# Nanobody variants against the bacterial regulatory protein ArsR

Target, ArsR: MLEALLGTKNRELTLQYLLVFNEGYAREIAKYFDVSLPSIQNQLQHFEANGLALSKMSGRTKVYFLNPRYAFLEELTALLVKARSYYKPELKEKFEMQRKRPRRVGKPL

Starting nanobody binder, numbered sequentially along its chain: QLQLVESGGGLVQAGGSMRLSCAASRNIKYYTIGWHRQAPGKQRELVAKILVDDPTYADSVKGRFTISRDNTKNTVYLQMNSLKVEDTAVYYCAALSPGERYPYWGQGTQVTVSS

This is the structural model for those sequences.
Amino acid sequence: MLEALLGTKNRELTLQYLLVFNEGYAREIAKYFDVSLPSIQNQLQHFEANGLALSKMSGRTKVYFLNPRYAFLEELTALLVKARSYYKPELKEKFEMQRKRPRRVGKPL
Amino acid sequence: QLQLVESGGGLVQAGGSMRLSCAASRNIKYYTIGWHRQAPGKQRELVAKILVDDPTYADSVKGRFTISRDNTKNTVYLQMNSLKVEDTAVYYCAALSPGERYPYWGQGTQVTVSS
């Protein structure tokens, strides 16, 4: 939906994942959308380098989440929510509750 | 600090309806607001959540429950219709801002569905 603004579908999907599931690491996001790991790694690194995402280590895994101090985070949230309303049912379903995406201990919602 | 206060719980007969409210101490327009429930001896489970105007529901409540919000009152609602005995639980409101790591929780409100 937002490829004209974001450049790639995988960038859009990565942002949607972080918004809906609060956090993620590269391999789980790549697996969730059945896309290449390097593509997701590139998106996450780009977001962190430009202040849209932050990361922390959880064991040996680098976990990313949206930066709560990103100046346009509310506007980005609204845009991503609007974009999802136009997704085909198969893709929209991936952002519904009780999907097969594991949640981190201590991070329900 | 965000405070959440649930209300509207109580006793209702199976097949009945009930509306829960979650009043927030400040503006929650861009928060993800979720209703969770916990029955005795079971794990807390997400029932419904809403992000801006995009609701989602657990399969067990689809078509029976409706989550909505009134941003002028900083309040989120859970309308529960066609209630079943298995809907009996303590219902909790949770709120999470984009990018924040830990949700704020309310104290919970008891819902009891009698047959």

All structures here are computed, and the effects on binding are predictions that no experiment has checked.

Trial 1. Problem: Binder Thr56, in CDR2, only grazes target Phe95, Glu96 and Met97. How does p.Thr56Asn compare with the start? Solution: It ranks far higher and is carried forward. Asn56 packs against target Glu96 and Met97 and hydrogen-bonds to the Met97 backbone. Elsewhere, binder Pro98 and Pro103 gain contact with target Leu19 and Pro108, respectively. The amide probably reaches a backbone partner that the shorter threonine cannot.

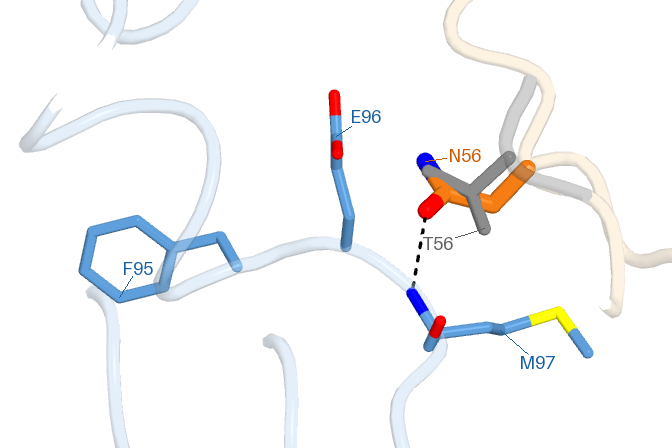
The swap p.Thr56Asn beside target Phe95, Glu96 and Met97, with the old side chain gray, the new one orange and target residues blue. The close-ups each come from a single predicted structure, whose polar contacts are dashed; the text counts only contacts that most of the models share.

Trial 2. Problem: Binder Leu51, in CDR2, rests against target Leu19, Thr77 and Val81. What does p.Leu51Arg do? Solution: The variant scores far below the best design so far and is dropped. No reliable binding pose is predicted. This largely nonpolar helical patch probably suits leucine and offers little to compensate for burying a charge.

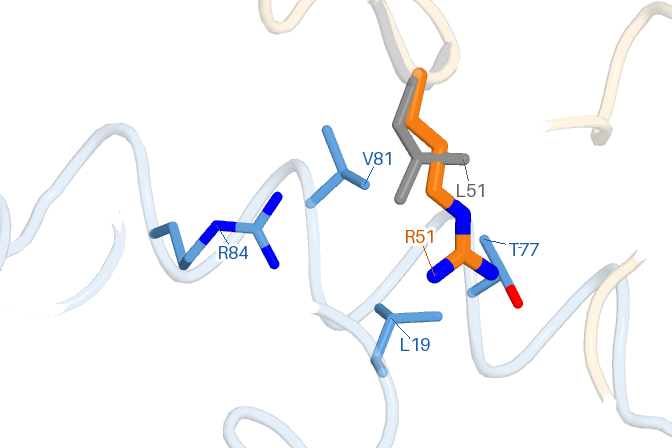
The swap p.Leu51Arg, laid onto the earlier design's pose, with target Leu19, Thr77, Val81 and Arg84.

Trial 3. Problem: Binder Ala95, in CDR3, brushes target Leu109. How does p.Ala95Phe fare? Solution: It ranks far lower, so alanine stays. Phe95 finds no consistent target contact and the binder shifts, losing the Asn56 hydrogen bond and both proline contacts gained in trial 1. The ring may be too bulky to fit without displacing the binder.

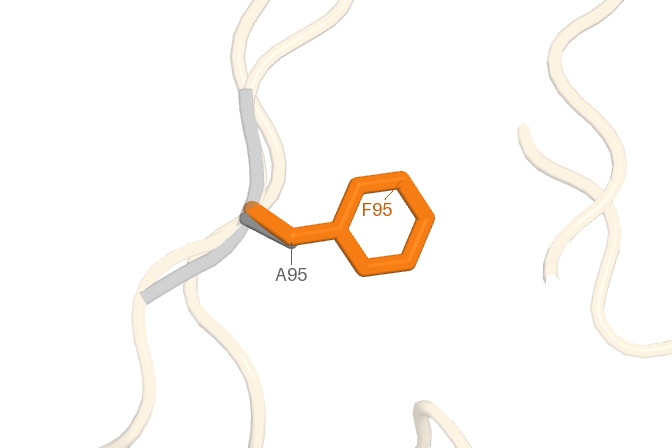
The swap p.Ala95Phe, with no target residue near enough to draw.

Trial 4. Problem: Binder Tyr30, in CDR1, lies against target Glu74. In CDR2, Asp53 skims target Val81, and Asn56 holds target Glu96 and Met97. What follows from p.Tyr30Phe/p.Asp53Pro/p.Asn56Arg? Solution: The set scores far below the best design so far and is discarded. The binder cannot be placed with confidence. Losing the Asn56 hydrogen bond or constraining CDR2 with proline could contribute, but no swap is tested alone.

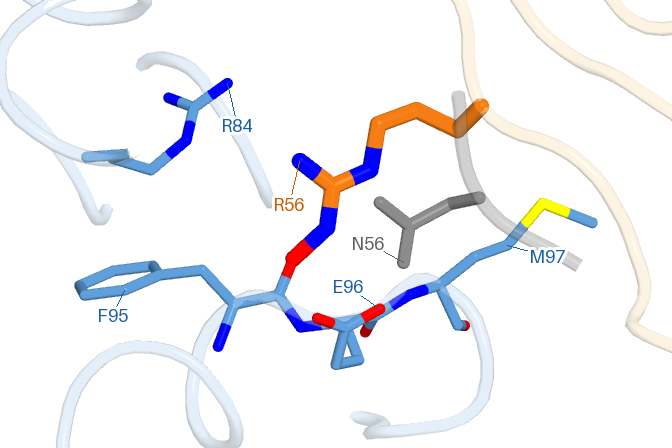
The swap p.Asn56Arg with target Arg84, Phe95, Glu96 and Met97.

Trial 5. Problem: Binder Asp54, in CDR2, forms a salt bridge with target Arg84. In CDR3, Leu96 contacts target Asn22 and Leu109, while Gly99 lightly touches target Phe65, Leu66 and Pro68. Where does p.Asp54Ser/p.Leu96Phe/p.Gly99Tyr rank? Solution: It ranks far lower and is not kept. No dependable pose emerges. The swaps remove a charge partner and add two large rings to CDR3; either change could hurt, and their effects cannot be separated.

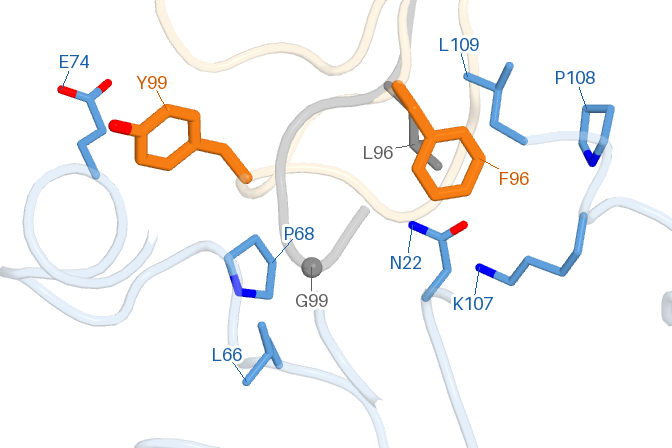
The swaps p.Leu96Phe/p.Gly99Tyr, laid onto the earlier design's pose, with target residues including Asn22, Leu66, Pro68 and Leu109.

Trial 6. Problem: Binder Tyr57, in CDR2, grazes target Met97. In CDR3, Ala95 brushes target Leu109, and Leu96 packs against target Asn22 and Leu109. What happens with p.Tyr57Met/p.Ala95Phe/p.Leu96Asn? Solution: Scoring far below the best design so far, it is set aside. Met57 still grazes target Met97, Phe95 has no stable partner, and Asn96 retains only target Asn22. The pose shifts: binder Pro98 leaves target Leu19 and Leu73, while the binder's Gly99 backbone hydrogen-bonds to target Lys56. Given trial 3, Phe95 could suffice to explain the drop.

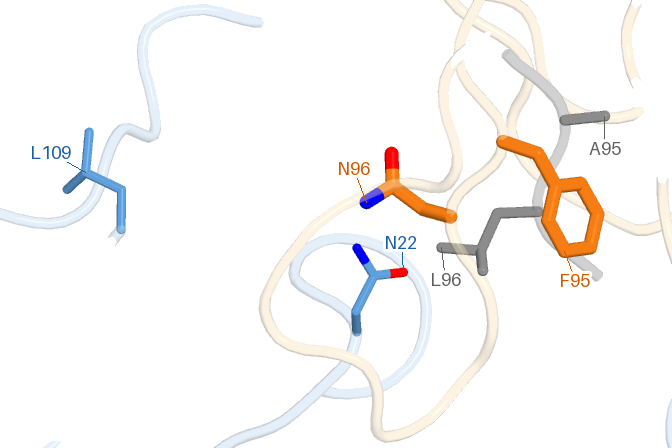
The swaps p.Leu96Asn/p.Ala95Phe with target Asn22 and Leu109.

Trial 7. Problem: Binder Arg101, in CDR3, forms a salt bridge with target Glu23. It also packs against target Lys56 and makes a backbone hydrogen bond with target Lys107, both positively charged like itself. How does p.Arg101Glu compare? Solution: It ranks about level, and arginine stays. Glu101 pairs with target Lys56, so one salt bridge replaces another, plausibly an even trade. Some contacts appear elsewhere, while binder Asn56 loses its packing against target Glu96.

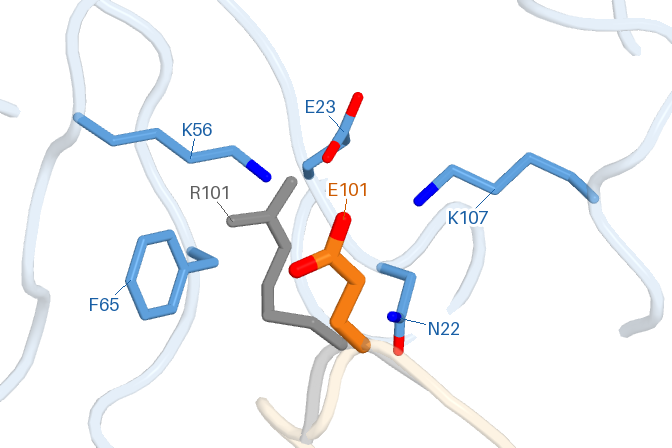
The swap p.Arg101Glu with target Asn22, Glu23, Lys56, Phe65 and Lys107.

Trial 8. Problem: Binder Ser97, in CDR3, has no consistent contact with the target. What does p.Ser97Lys do? Solution: It scores above the best design so far and takes its place. Lys97 only skims target Pro68, but binder Glu100 now packs against that proline. Binder Thr32 meets target Leu109, and binder His36 hydrogen-bonds to the backbone of target Pro108. The benefit may be indirect, arising from how the loop settles.

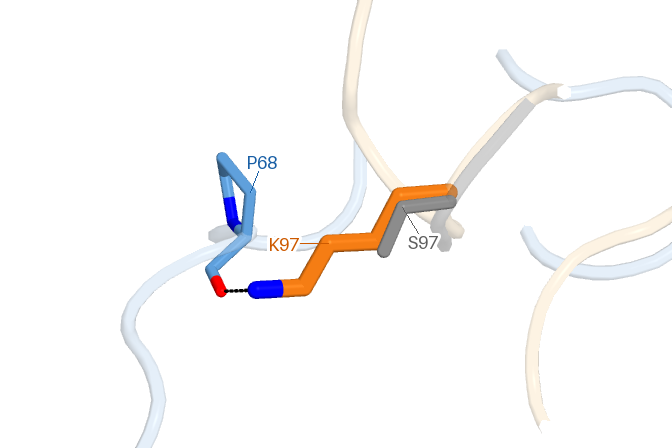
The swap p.Ser97Lys with target Pro68.

Trial 9. Problem: Binder Gly99, in CDR3, sits lightly against target Phe65, Leu66 and Pro68. How does p.Gly99Ser fare? Solution: The variant ranks far lower, so glycine is retained. Its pose is uncertain. The loop may need a backbone shape that favors glycine, or lack room for any side chain here. Either reading also fits trial 5, which included Tyr99.

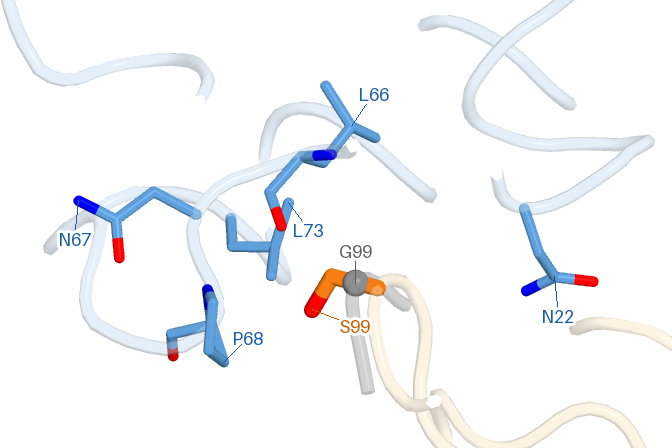
The swap p.Gly99Ser with target Asn22, Leu66, Asn67, Pro68 and Leu73.

Trial 10. Problem: Binder Asn56 packs against target Glu96 and Met97 and hydrogen-bonds to the latter's backbone. What comes of p.Asn56Asp? Solution: The ranking is essentially unchanged, and asparagine stays. Asp56 reproduces both the packing and the hydrogen bond. The two side chains share a shape and an oxygen that can accept a hydrogen bond, which seems to matter more here than charge.

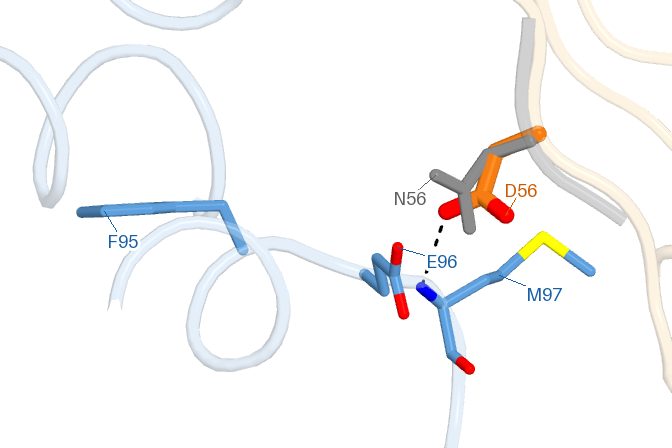
The swap p.Asn56Asp with target Phe95, Glu96 and Met97.

Trial 11. Problem: Binder Ile33, in CDR1, makes marginal contact with target Leu109. Where does p.Ile33Leu rank? Solution: It ranks lower and is dropped. Leu33 has the same faint contact, and binder Ala94 gains packing against target Leu109. These contacts do not explain the decline; the different branching might disturb packing within the nanobody.

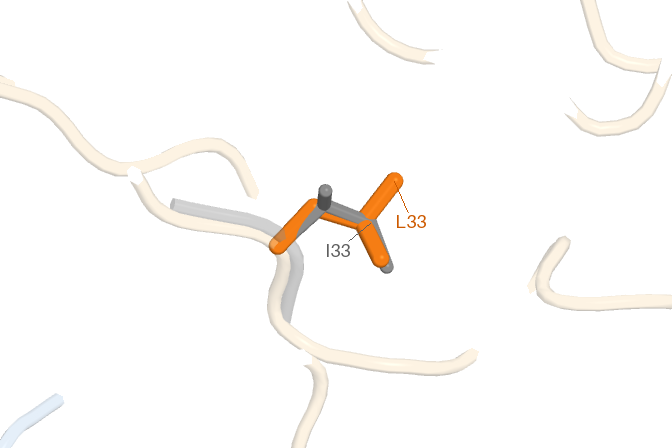
The swap p.Ile33Leu, with no target residue close enough to show.

Trial 12. Problem: Binder Asn56 lies against target Glu96 and Met97, with its hydrogen bond to the Met97 backbone. How does p.Asn56Val compare? Solution: It scores far below the best design so far, which stands. Val56 keeps the packing, but its side chain cannot hydrogen-bond. Binder His36, Leu46 and Lys49 also lose contacts with the target's C-terminal stretch. Both valine and threonine are beta-branched and miss the bond that asparagine and aspartate make, suggesting that packing alone is insufficient.

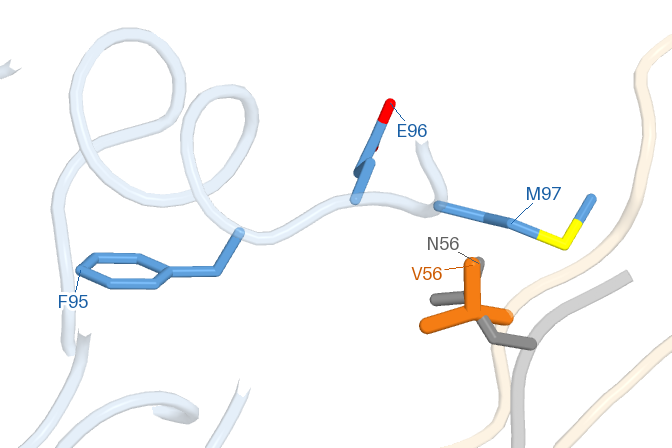
The swap p.Asn56Val with target Phe95, Glu96 and Met97.

Trial 13. Problem: Binder Ile33 grazes target Leu109, Val52 in CDR2 contacts target Val81, and Glu100 in CDR3 rests on target Pro68. What results from p.Ile33Val/p.Val52Leu/p.Glu100Tyr? Solution: The combination ranks higher, and all three swaps are carried forward. Leu52 spans target Thr77, Ala78 and Val81, Tyr100 stays on target Pro68, and Val33 has no lasting contact. Binder Arg101 gains target Phe65, while binder Thr32 loses target Leu109. Broader nonpolar coverage of the helix or an aromatic ring against proline could help, but neither can be credited alone.

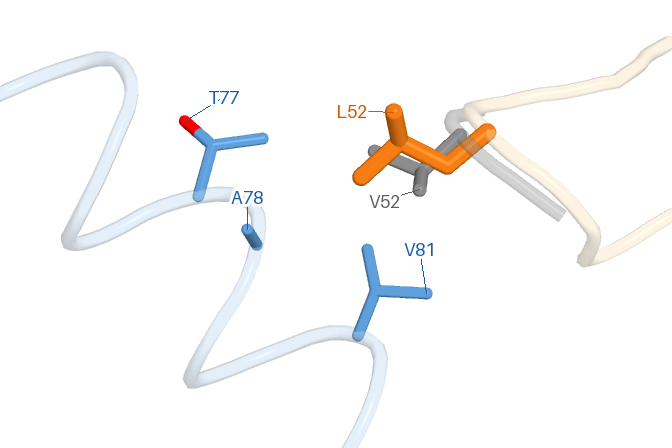
The swap p.Val52Leu with target Thr77, Ala78 and Val81.

Trial 14. Problem: Binder Pro98, in CDR3, nestles against target Leu19 and Leu73. What does p.Pro98Gly do? Solution: It roughly ties with the best design so far, and proline stays. Gly98 only brushes target Pro68 and Leu73. However, binder Lys97 forms a salt bridge with target Glu74, and binder Arg101 packs against target Lys56, perhaps offsetting the lost nonpolar contact.

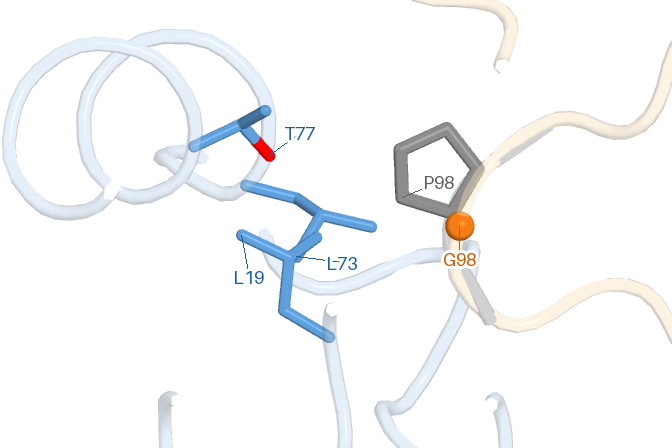
The swap p.Pro98Gly with target Leu19, Leu73 and Thr77.

Trial 15. Problem: Binder Ala95 just reaches target Leu109. How does p.Ala95Ile fare? Solution: The variant scores below the best design so far and is discarded. Ile95 still makes only faint contact, while binder His36 and Lys49 lose their hydrogen bonds to the backbone of target Pro108 and Leu109. Binder Leu46 also leaves that leucine. As with phenylalanine, added bulk probably disturbs the surrounding fit.

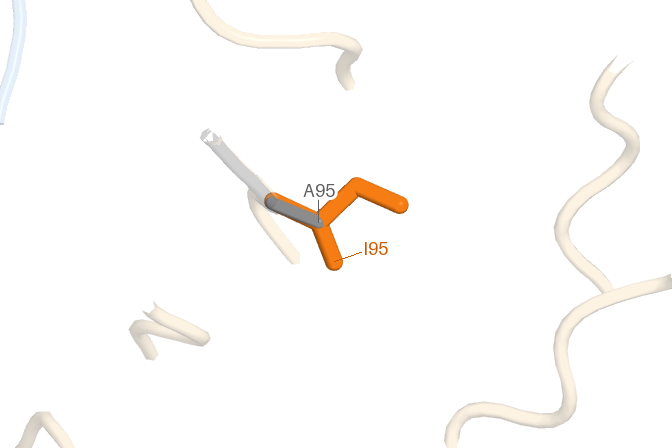
The swap p.Ala95Ile, with no target residue within drawing distance.

Trial 16. Problem: Binder Tyr30, in CDR1, leans on target Glu74. What follows from p.Tyr30Trp? Solution: It ranks about the same and is not adopted. Trp30 covers target Glu74, Thr77 and Ala78, but binder Leu52 loses contact with that threonine. The larger ring seems partly to take over surface that a neighbor already covers.

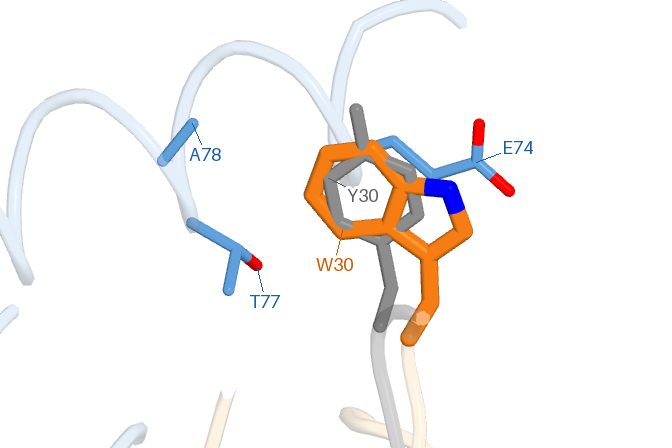
The swap p.Tyr30Trp with target Glu74, Thr77 and Ala78.

Trial 17. Problem: Binder Pro103, in CDR3, sits against target Pro108. Where does p.Pro103Ile rank? Solution: It is about even with the best design so far, so proline remains. Ile103 keeps the contact, while binder Thr32 and Arg101 gain packing against target Leu109 and Glu23, respectively. Either nonpolar side chain appears adequate here.

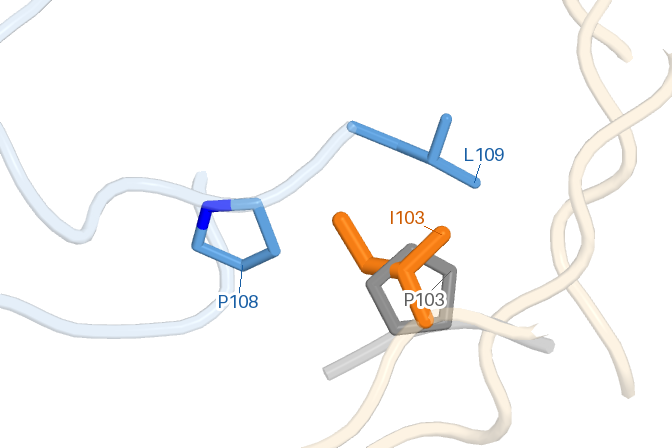
The swap p.Pro103Ile with target Pro108 and Leu109.

Trial 18. Problem: Binder Leu96, in CDR3, contacts target Asn22 and Leu109. What happens with p.Leu96Gln? Solution: The ranking hardly moves, and leucine stays. Gln96 packs against target Asn22 and Pro108, while that proline loses its hydrogen bond from binder His36 and its contact with binder Trp105. Glutamine may be long enough to provide substitute packing despite its polar tip.

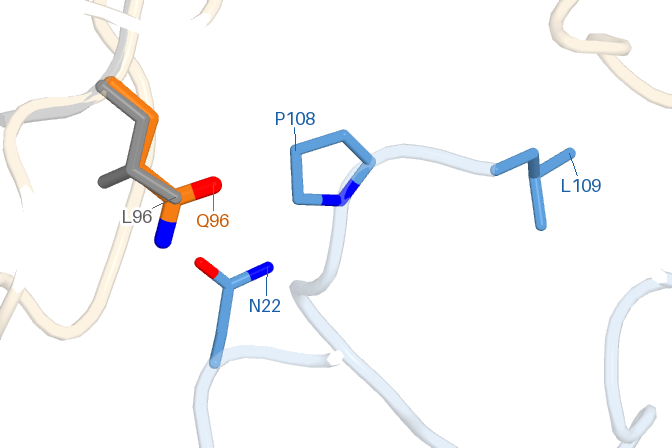
The swap p.Leu96Gln with target Asn22, Pro108 and Leu109.

The best design overall comes from trial 13, carries p.Ile33Val/p.Val52Leu/p.Thr56Asn/p.Ser97Lys/p.Glu100Tyr, and ranks far higher than the start, with a confidently predicted interface.

Its sequence: QLQLVESGGGLVQAGGSMRLSCAASRNIKYYTVGWHRQAPGKQRELVAKILLDDPNYADSVKGRFTISRDNTKNTVYLQMNSLKVEDTAVYYCAALKPGYRYPYWGQGTQVTVSS

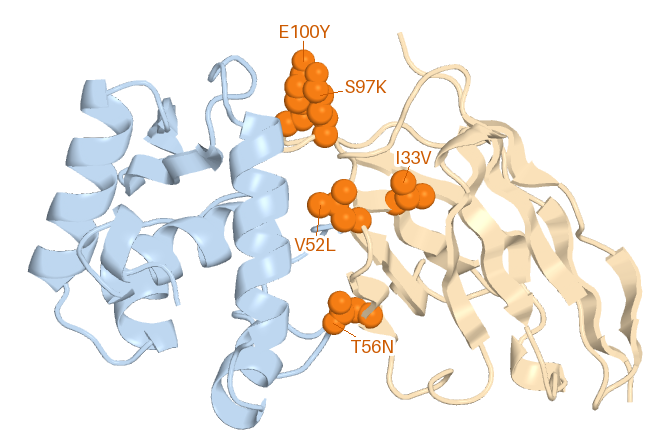
The whole final complex, with the target pale blue, the binder pale orange and side chains that differ from the start as orange spheres.

Against ArsR, the predictions favor nonpolar side chains at binder positions 51 and 52, covering target Leu19, Thr77, Ala78 and Val81, with binder Asp54 pairing with target Arg84 nearby. Binder His36, Leu46, Lys49, Leu96, Pro103 and Trp105 hold the target's terminal Pro108 and Leu109 through packing and backbone hydrogen bonds. Binder position 56 does best with asparagine or aspartate, probably by bonding to the target's Met97 backbone, although that bond is not among the final model's main contacts. In CDR3, the predictions favor a small Ala95, lysine over serine at 97 and glycine at 99, while 96, 98, 101 and 103 each tolerate an alternative, as does 30 in CDR1. They argue against arginine at binder position 51, threonine or valine at 56, leucine at 33, bulk at 95 and even a small side chain at 99.